Target, a SnoaL-like domain-containing protein from Nocardiopsis: MLDRDELQDFLDAYGRELVSGDLDRVAARYTYPVCVVGEEATLALSAPGELKATLGRTARRYQERGVTDLALELRGVEELTDHLVWVDVRRAARASDGKEILVEGRRYLLRVADSSCMICVVVPTGPA

Starting minibinder: KKEINNMNNEELKKEVDESLSKLKSMLKEAEKDGDEEQAKLVKRSLEFFKKLFKFYGVDYYESEKELLEHKLDTLRVLIEELEKAKEEAKKQ

Predicted complex (target, then binder):
Amino acid sequence: MLDRDELQDFLDAYGRELVSGDLDRVAARYTYPVCVVGEEATLALSAPGELKATLGRTARRYQERGVTDLALELRGVEELTDHLVWVDVRRAARASDGKEILVEGRRYLLRVADSSCMICVVVPTGPA
Amino acid sequence: KKEINNMNNEELKKEVDESLSKLKSMLKEAEKDGDEEQAKLVKRSLEFFKKLFKFYGVDYYESEKELLEHKLDTLRVLIEELEKAKEEAKKQ
């Protein structure tokens, strides 16, 4: 079981990879299929290519809006089993001067094992 | 080649149409070659493209330009990933 610091380290690495556009590394942090659950529909992503296609626009738009940092702040942890953990995350996309350009909430269902942590479900929870 | 954010609507529509045609031709090529794994991947990518834009819906976008930009971003990644998968299969 990952402790809180290890969970935060996972989120920090994810944020750095996404803002830098390293979508191969970002996609490697997901298990497939991964479900994105919106209020009106569910989208299943069956392969890394689909995940990267979903996120490629995000990375490009961060660059266009001057985002240099993506802070994923762990706000809550709910252990469902020894290997399944819900995390509440505040995602803040920030410019170089620290201004928060976009802030969003996410819940992630993580599957954790000895040395691995993989995203299985993403729930957008709206503006923070 | 040309950055998506520098394209006008006419250029974006053309690029989206060409990218969809490319996907369809990749499917035909895979079927002609008897490459069942590649054909399956291309079919899945075409279906994913439809599902993705149905998931968002037209009203999500502030403009036609924004919608077309998203479609082109998506198609370019899908094509690139399919080309990588085909190249990886050749190493087998």

All complexes described here are models, and the binding outcomes drawn from them are predictions rather than measurements.

The first mutant is F55L+E69L. F55, in binder helix 2, rests against target A41, T42 and L43, while E69, in helix 3, grazes target R57, R60 and R61. Swapping in this pair is predicted to give a much weaker binder than the starting parent. No reliable binding mode emerges. Leucine may cover the strand less well than an aromatic ring, and removing an acid near the arginines may also cost.

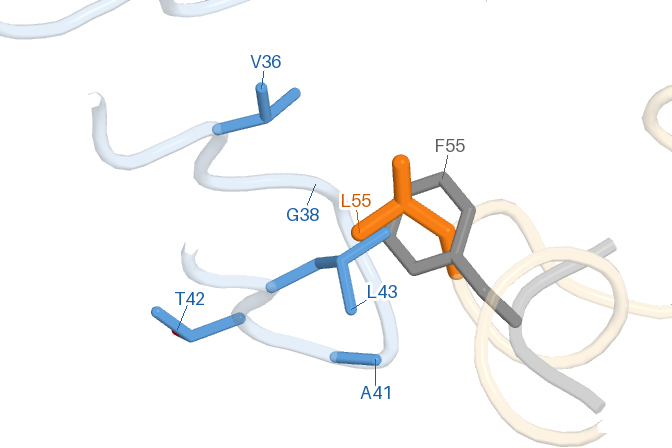
F55L beside target V36, G38, A41, T42 and L43, with the old side chain gray, the new one orange and target residues blue. The close-ups each come from a single predicted structure, whose polar contacts are dashed; the discussion ignores those that don't recur across predictions.

E66D+E81I alters helix 3, where E66 forms a salt bridge with target R57, and E81 touches target G49 and pairs with K52, near the like-charged D24. With these substitutions, the binder is expected to underperform the parent. D66 keeps its bridge, whereas I81 retains only the G49 contact. Losing the K52 pairing is a possible cause.

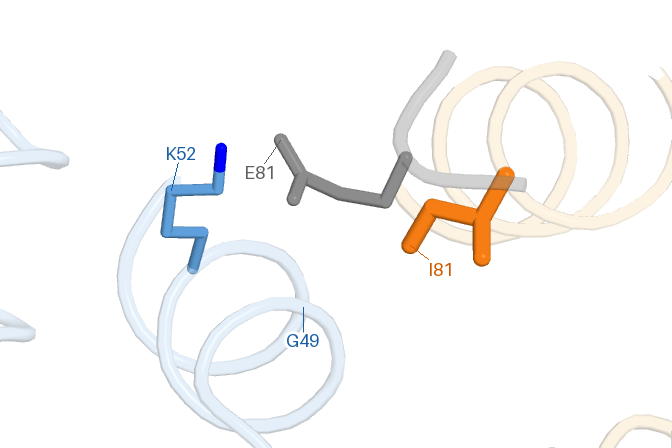
E81I with target G49 and K52.

In K51E+V77F, the helix 2 lysine only brushes target L43, and the helix 3 valine lies against target K52 and A53. The pair appears favorable to predicted binding, and this mutant becomes the parent. The binder shifts: F77 meets target G49 and A53, and binder R44 gains a hydrogen bond to the target A44 backbone and a salt bridge with E50, although E81 loses its bridge. E51 remains peripheral. A large ring plausibly suits a helix face of small residues, but its effect is not isolated.

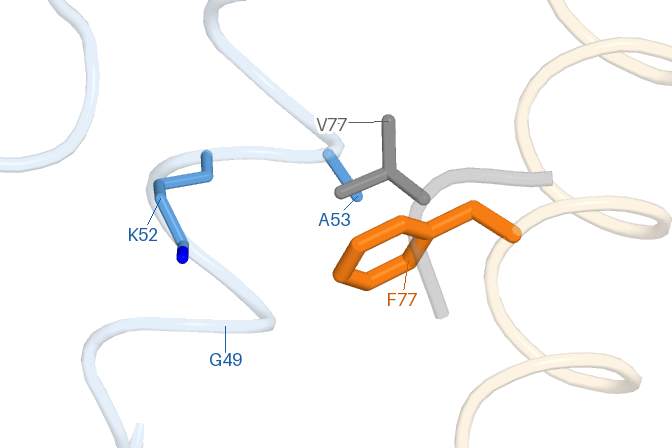
V77F with target G49, K52 and A53.

F48L+E62D changes a helix 2 ring that contacts target L45, E50 and A53, and a loop glutamate paired with target R65. Given both substitutions, the mutant is expected to fall far short of the parent. L48 reaches only E50, while D62 pairs with both R61 and R65. Since the charge pairing survives, lost nonpolar contact at position 48 is the likelier explanation.

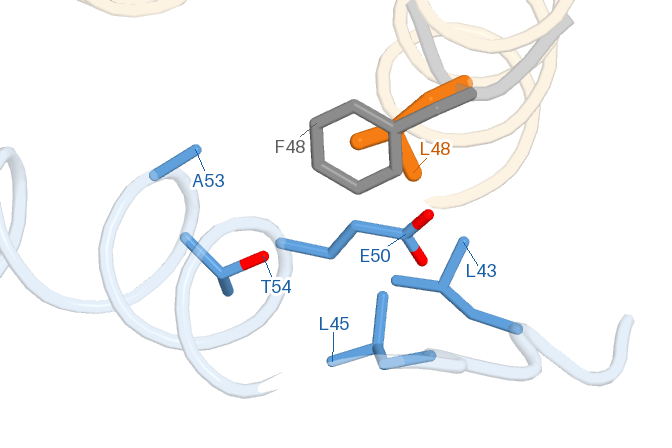
F48L with target L43, L45, E50, A53 and T54.

Next is R44N+E69G. R44, in helix 2, hydrogen-bonds to target S46 and the A44 backbone and pairs with E50; E69 sits near the target's similarly charged E64. When both are replaced, predicted binding drops sharply. The complex cannot be modeled with confidence. Asparagine lacks arginine's reach and charge, and glycine may destabilize helix 3, so either could be responsible.

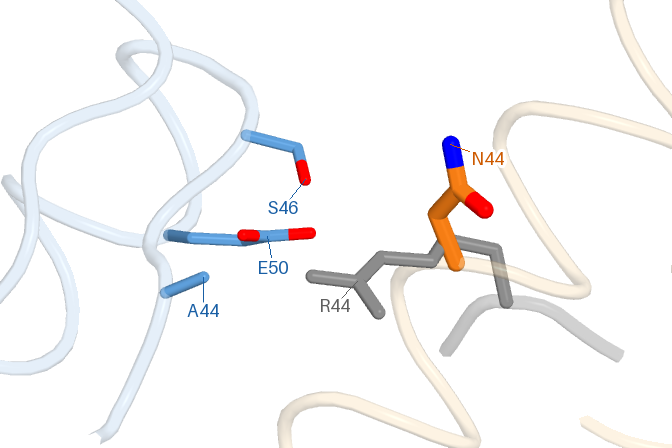
R44N with target A44, S46 and E50.

F48L+F55R+E62K combines changes at F48, which touches target L45, E50 and A53; F55, which covers target V36, V37, G38 and A41 through L43; and E62, the partner of target R65. In brief, the set seems to hurt predicted binding severely. The model finds no dependable placement. Beyond shrinking position 48, it probably puts a charge on a largely nonpolar patch and a lysine against an arginine.

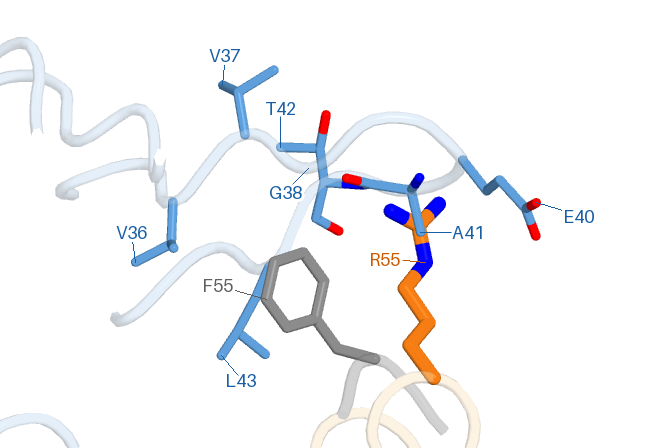
F55R, with the mutant laid onto the earlier design's pose, beside target V36, V37, G38, E40, A41, T42 and L43.

In E18K+Y56F+E81D, neither E18 in helix 1 nor E81 has a persistent target contact in the parent, and Y56 in helix 2 skims target V36, L43 and T54. Introducing all three is predicted to make a much stronger binder, which is the new parent. F56 settles against target T54, D81 hydrogen-bonds to the target G49 backbone, and K18 stays out of the interface. Binder L52 gains target A53, and Y60 gains R61. Removing the tyrosine hydroxyl may allow closer nonpolar contact, and the shorter acid may fit the backbone better, but the contributions cannot be separated.

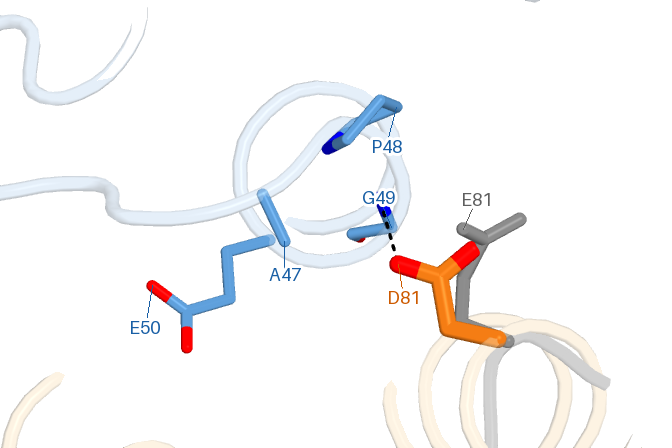
E81D, with the old binder laid onto the new pose, beside target A47, P48, G49 and E50.

Y60M+D73E involves the binder's loop tyrosine, which lies along target R57 and R61 with a backbone hydrogen bond to the latter, and a helix 3 aspartate paired with target R60. As long as both changes are present, the binder is expected to trail the parent by a wide margin. M60 makes backbone hydrogen bonds to both arginines but loses the ring's packing. E73 keeps its bridge and touches target G56, while binder E69 loses its bridge to R57. The ring may matter, though these modest changes do not clearly explain so large a decline.

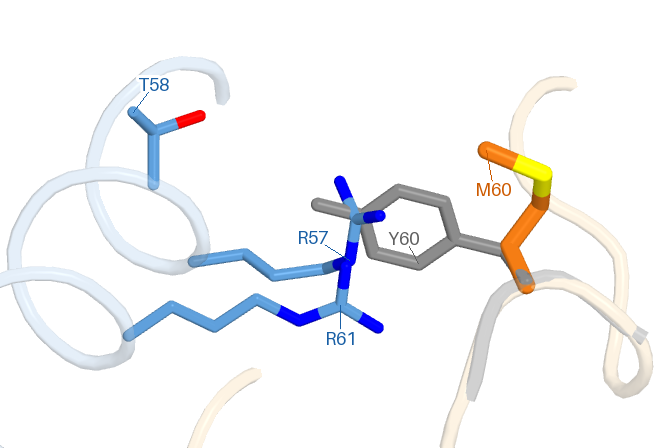
Y60M with target R57, T58 and R61.

N5W+H70V+F77M replaces a loop asparagine at the fringe of target R60, a helix 3 histidine that touches target R57 and hydrogen-bonds to the A53 backbone, and the ring spanning target L23, G49, K52 and A53. The combination appears strongly unfavorable to modeled binding. W5 finds no lasting partner, V70 keeps R57 but cannot make the hydrogen bond, and M77 contacts only A53. A loosened hold on the target helix probably accounts for the result.

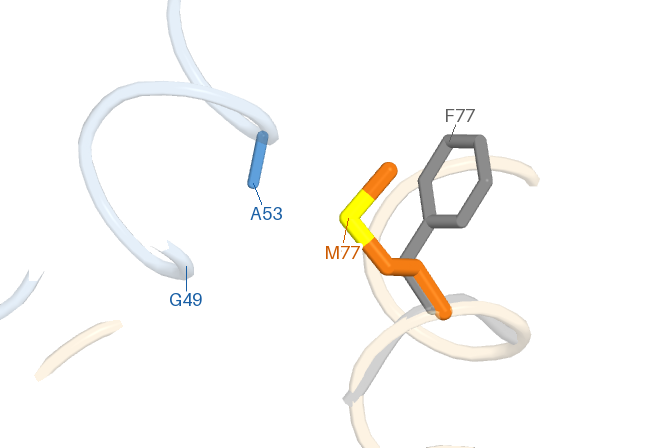
F77M, with the old binder laid onto the new pose, beside target G49 and A53.

In I4E+L52Y+D73A, loop residue I4 leans on target R60, D73 forms a salt bridge with it, and L52 in helix 2 sits against target A53 and T54. Given these substitutions, the mutant is expected to bind far less well than the parent. Its position on the target is uncertain. Tyrosine may crowd the leucine's site, and alanine cannot pair with R60.

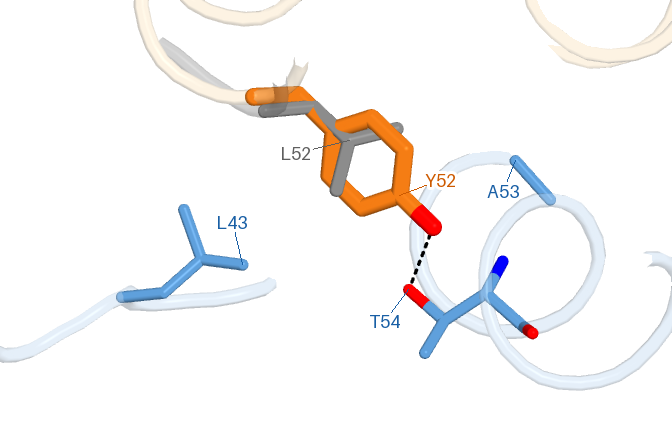
L52Y with target L43, A53 and T54.

L52N+D81F changes the same leucine at target A53 and T54, along with the aspartate bonded to the target G49 backbone. Making both changes lowers predicted binding greatly. No convincing complex forms in the model. Asparagine is polar where leucine offers a compact hydrophobic surface, and phenylalanine at 81 is bulky and cannot supply the side-chain hydrogen bond; both may contribute.

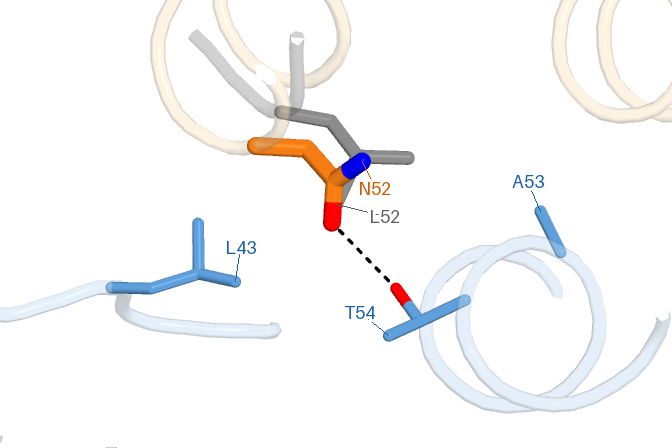
L52N with target L43, A53 and T54.

N5D+F55T alters N5, which hardly reaches target R60, and F55, now against target V36, A41 and L43. On this comparison, the pair looks highly detrimental to predicted binding. D5 gains a salt bridge with R60, and D81 one with target K52, but T55 has no stable contact and binder L52 leaves A53 and T54. Added charge pairs apparently cannot compensate for the lost nonpolar surface.

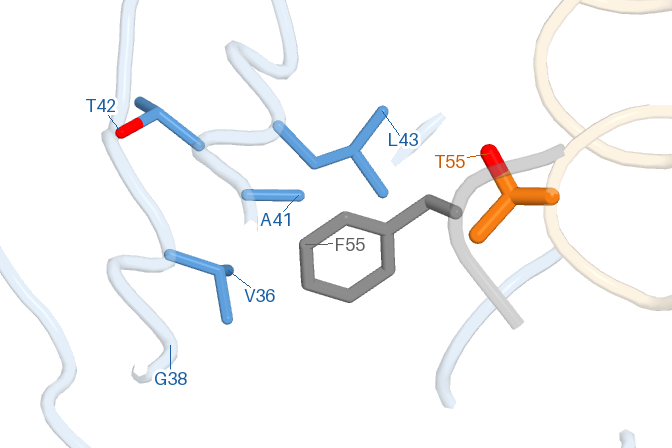
F55T with target V36, G38, A41, T42 and L43.

E66Q+T74A lies in helix 3, where E66 pairs with target R57 and R61, and T74 touches target A53. Swapping these in is predicted to yield a stronger binder, and it is carried forward as the parent. Q66 rests against R61 without the salt bridges, and A74 keeps A53. Binder H70 adds a hydrogen bond to the target T54 backbone, I4 meets R57 and F55 regains G38, although Y60 and E69 lose contacts. The small, helix-favoring alanine may let the helices sit closer, but neither substitution is tested alone.

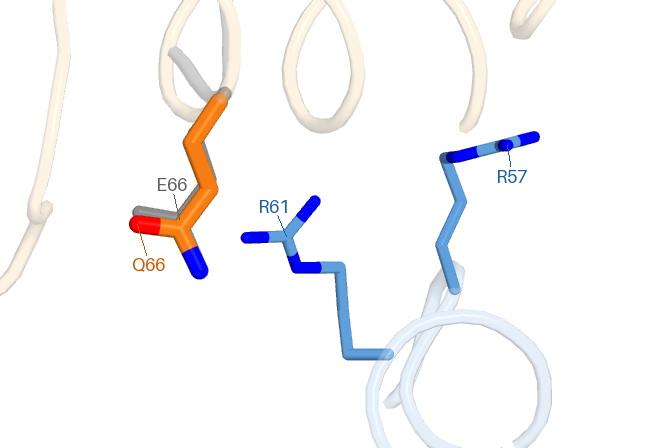
E66Q with target R57 and R61.

In E51S+F77K, E51 is marginal to target L43, while F77 contacts target L23, K52 and A53. With both included, the binder is expected to perform far below the parent. The model gives no trustworthy arrangement. A lysine at 77 would bring positive charge to a partly hydrophobic site beside target K52, making it the likelier cause.

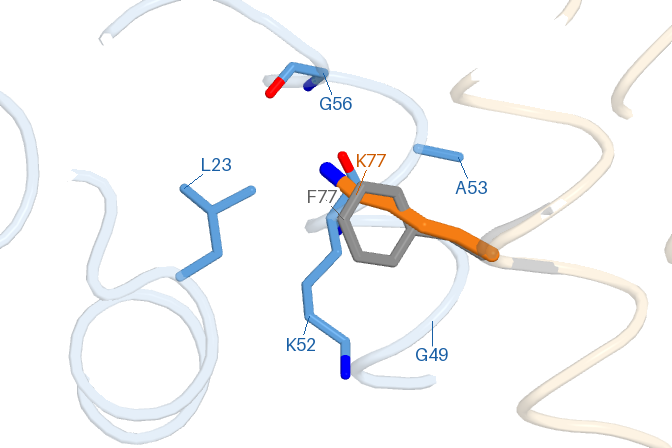
F77K, with the mutant laid onto the earlier design's pose, beside target L23, G49, K52, A53 and G56.

I4V+F77L+D81E changes I4, against target R57; F77, against target L23, K52 and A53; and D81, against target G49. The set appears unfavorable to computed binding. V4 scarcely reaches R57, and L77 loses L23. E81 pairs with K52 but approaches the target's acidic D24. Reduced nonpolar contact and that repulsion may outweigh the new salt bridge.

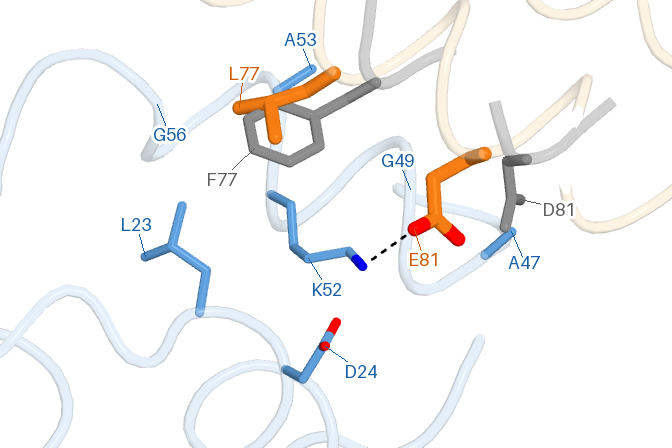
F77L and D81E with target L23, D24, A47, G49, K52, A53 and G56.

E62R+H70F+F77L replaces the partner of target R65, the histidine bonded to the backbone of target A53 and T54, and again the ring at target L23, K52 and A53. Given these changes, the mutant is expected to fall short of the parent. R62 has no sustained contact, F70 lies against target R57 without the hydrogen bonds, and L77 keeps L23 and A53 but not K52. The lost polar interactions and the smaller side chain at 77 are all plausible causes.

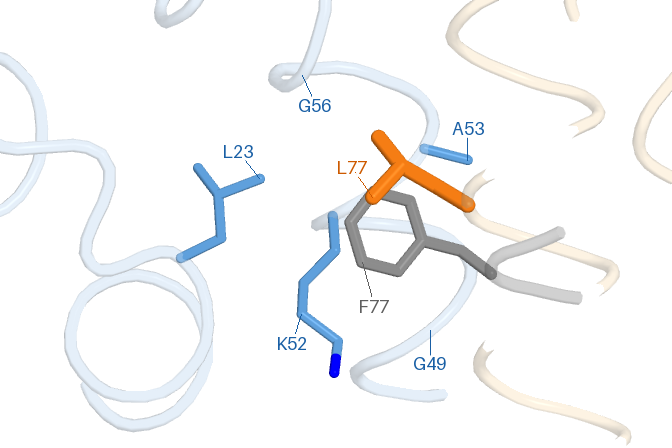
F77L with target L23, G49, K52, A53 and G56.

The best design overall is the parent established by E66Q+T74A. It carries E18K+K51E+Y56F+E66Q+T74A+V77F+E81D, has a confidently modeled interface, and is predicted to bind far better than the starting design.

Final sequence: KKEINNMNNEELKKEVDKSLSKLKSMLKEAEKDGDEEQAKLVKRSLEFFKELFKFFGVDYYESEKQLLEHKLDALRFLIEDLEKAKEEAKKQ

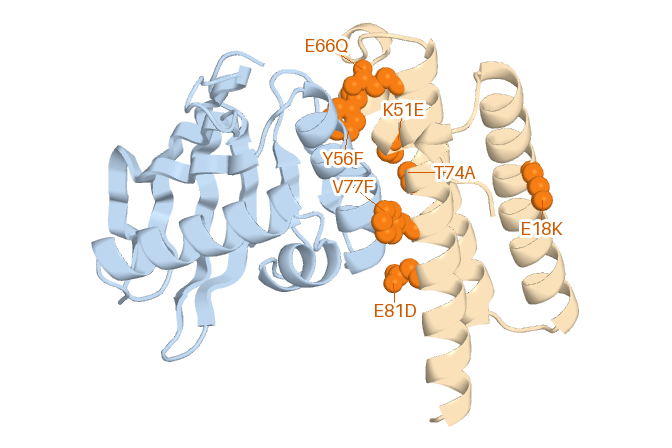
The whole final complex, with the target pale blue, the binder pale orange and side chains that differ from the start as orange spheres.

The predictions favor a hydrophobic face on binder helix 2: F48 against target L43 and L45, F55 over the V36 to L43 patch, and L52 and F56 at target T54. On helix 3, they favor phenylalanine at 77, against target L23, K52 and A53, with a small residue at 74. Around this core, they favor R44 for target A44, S46 and E50, H70 for the A53 and T54 backbone, a short acid at 81 beside G49, and E62 and D73 toward the target's arginines. Position 66 need not be charged.

Mutants fare worse in the models when they replace the rings at 48, 55 or 77, put a bulky or polar residue at 52, remove the hydrogen-bonding groups at 44 or 70, or reverse the charge at 62. Extra salt bridges do not appear to offset lost packing. Because every mutant combines substitutions, these preferences for individual positions remain inferences.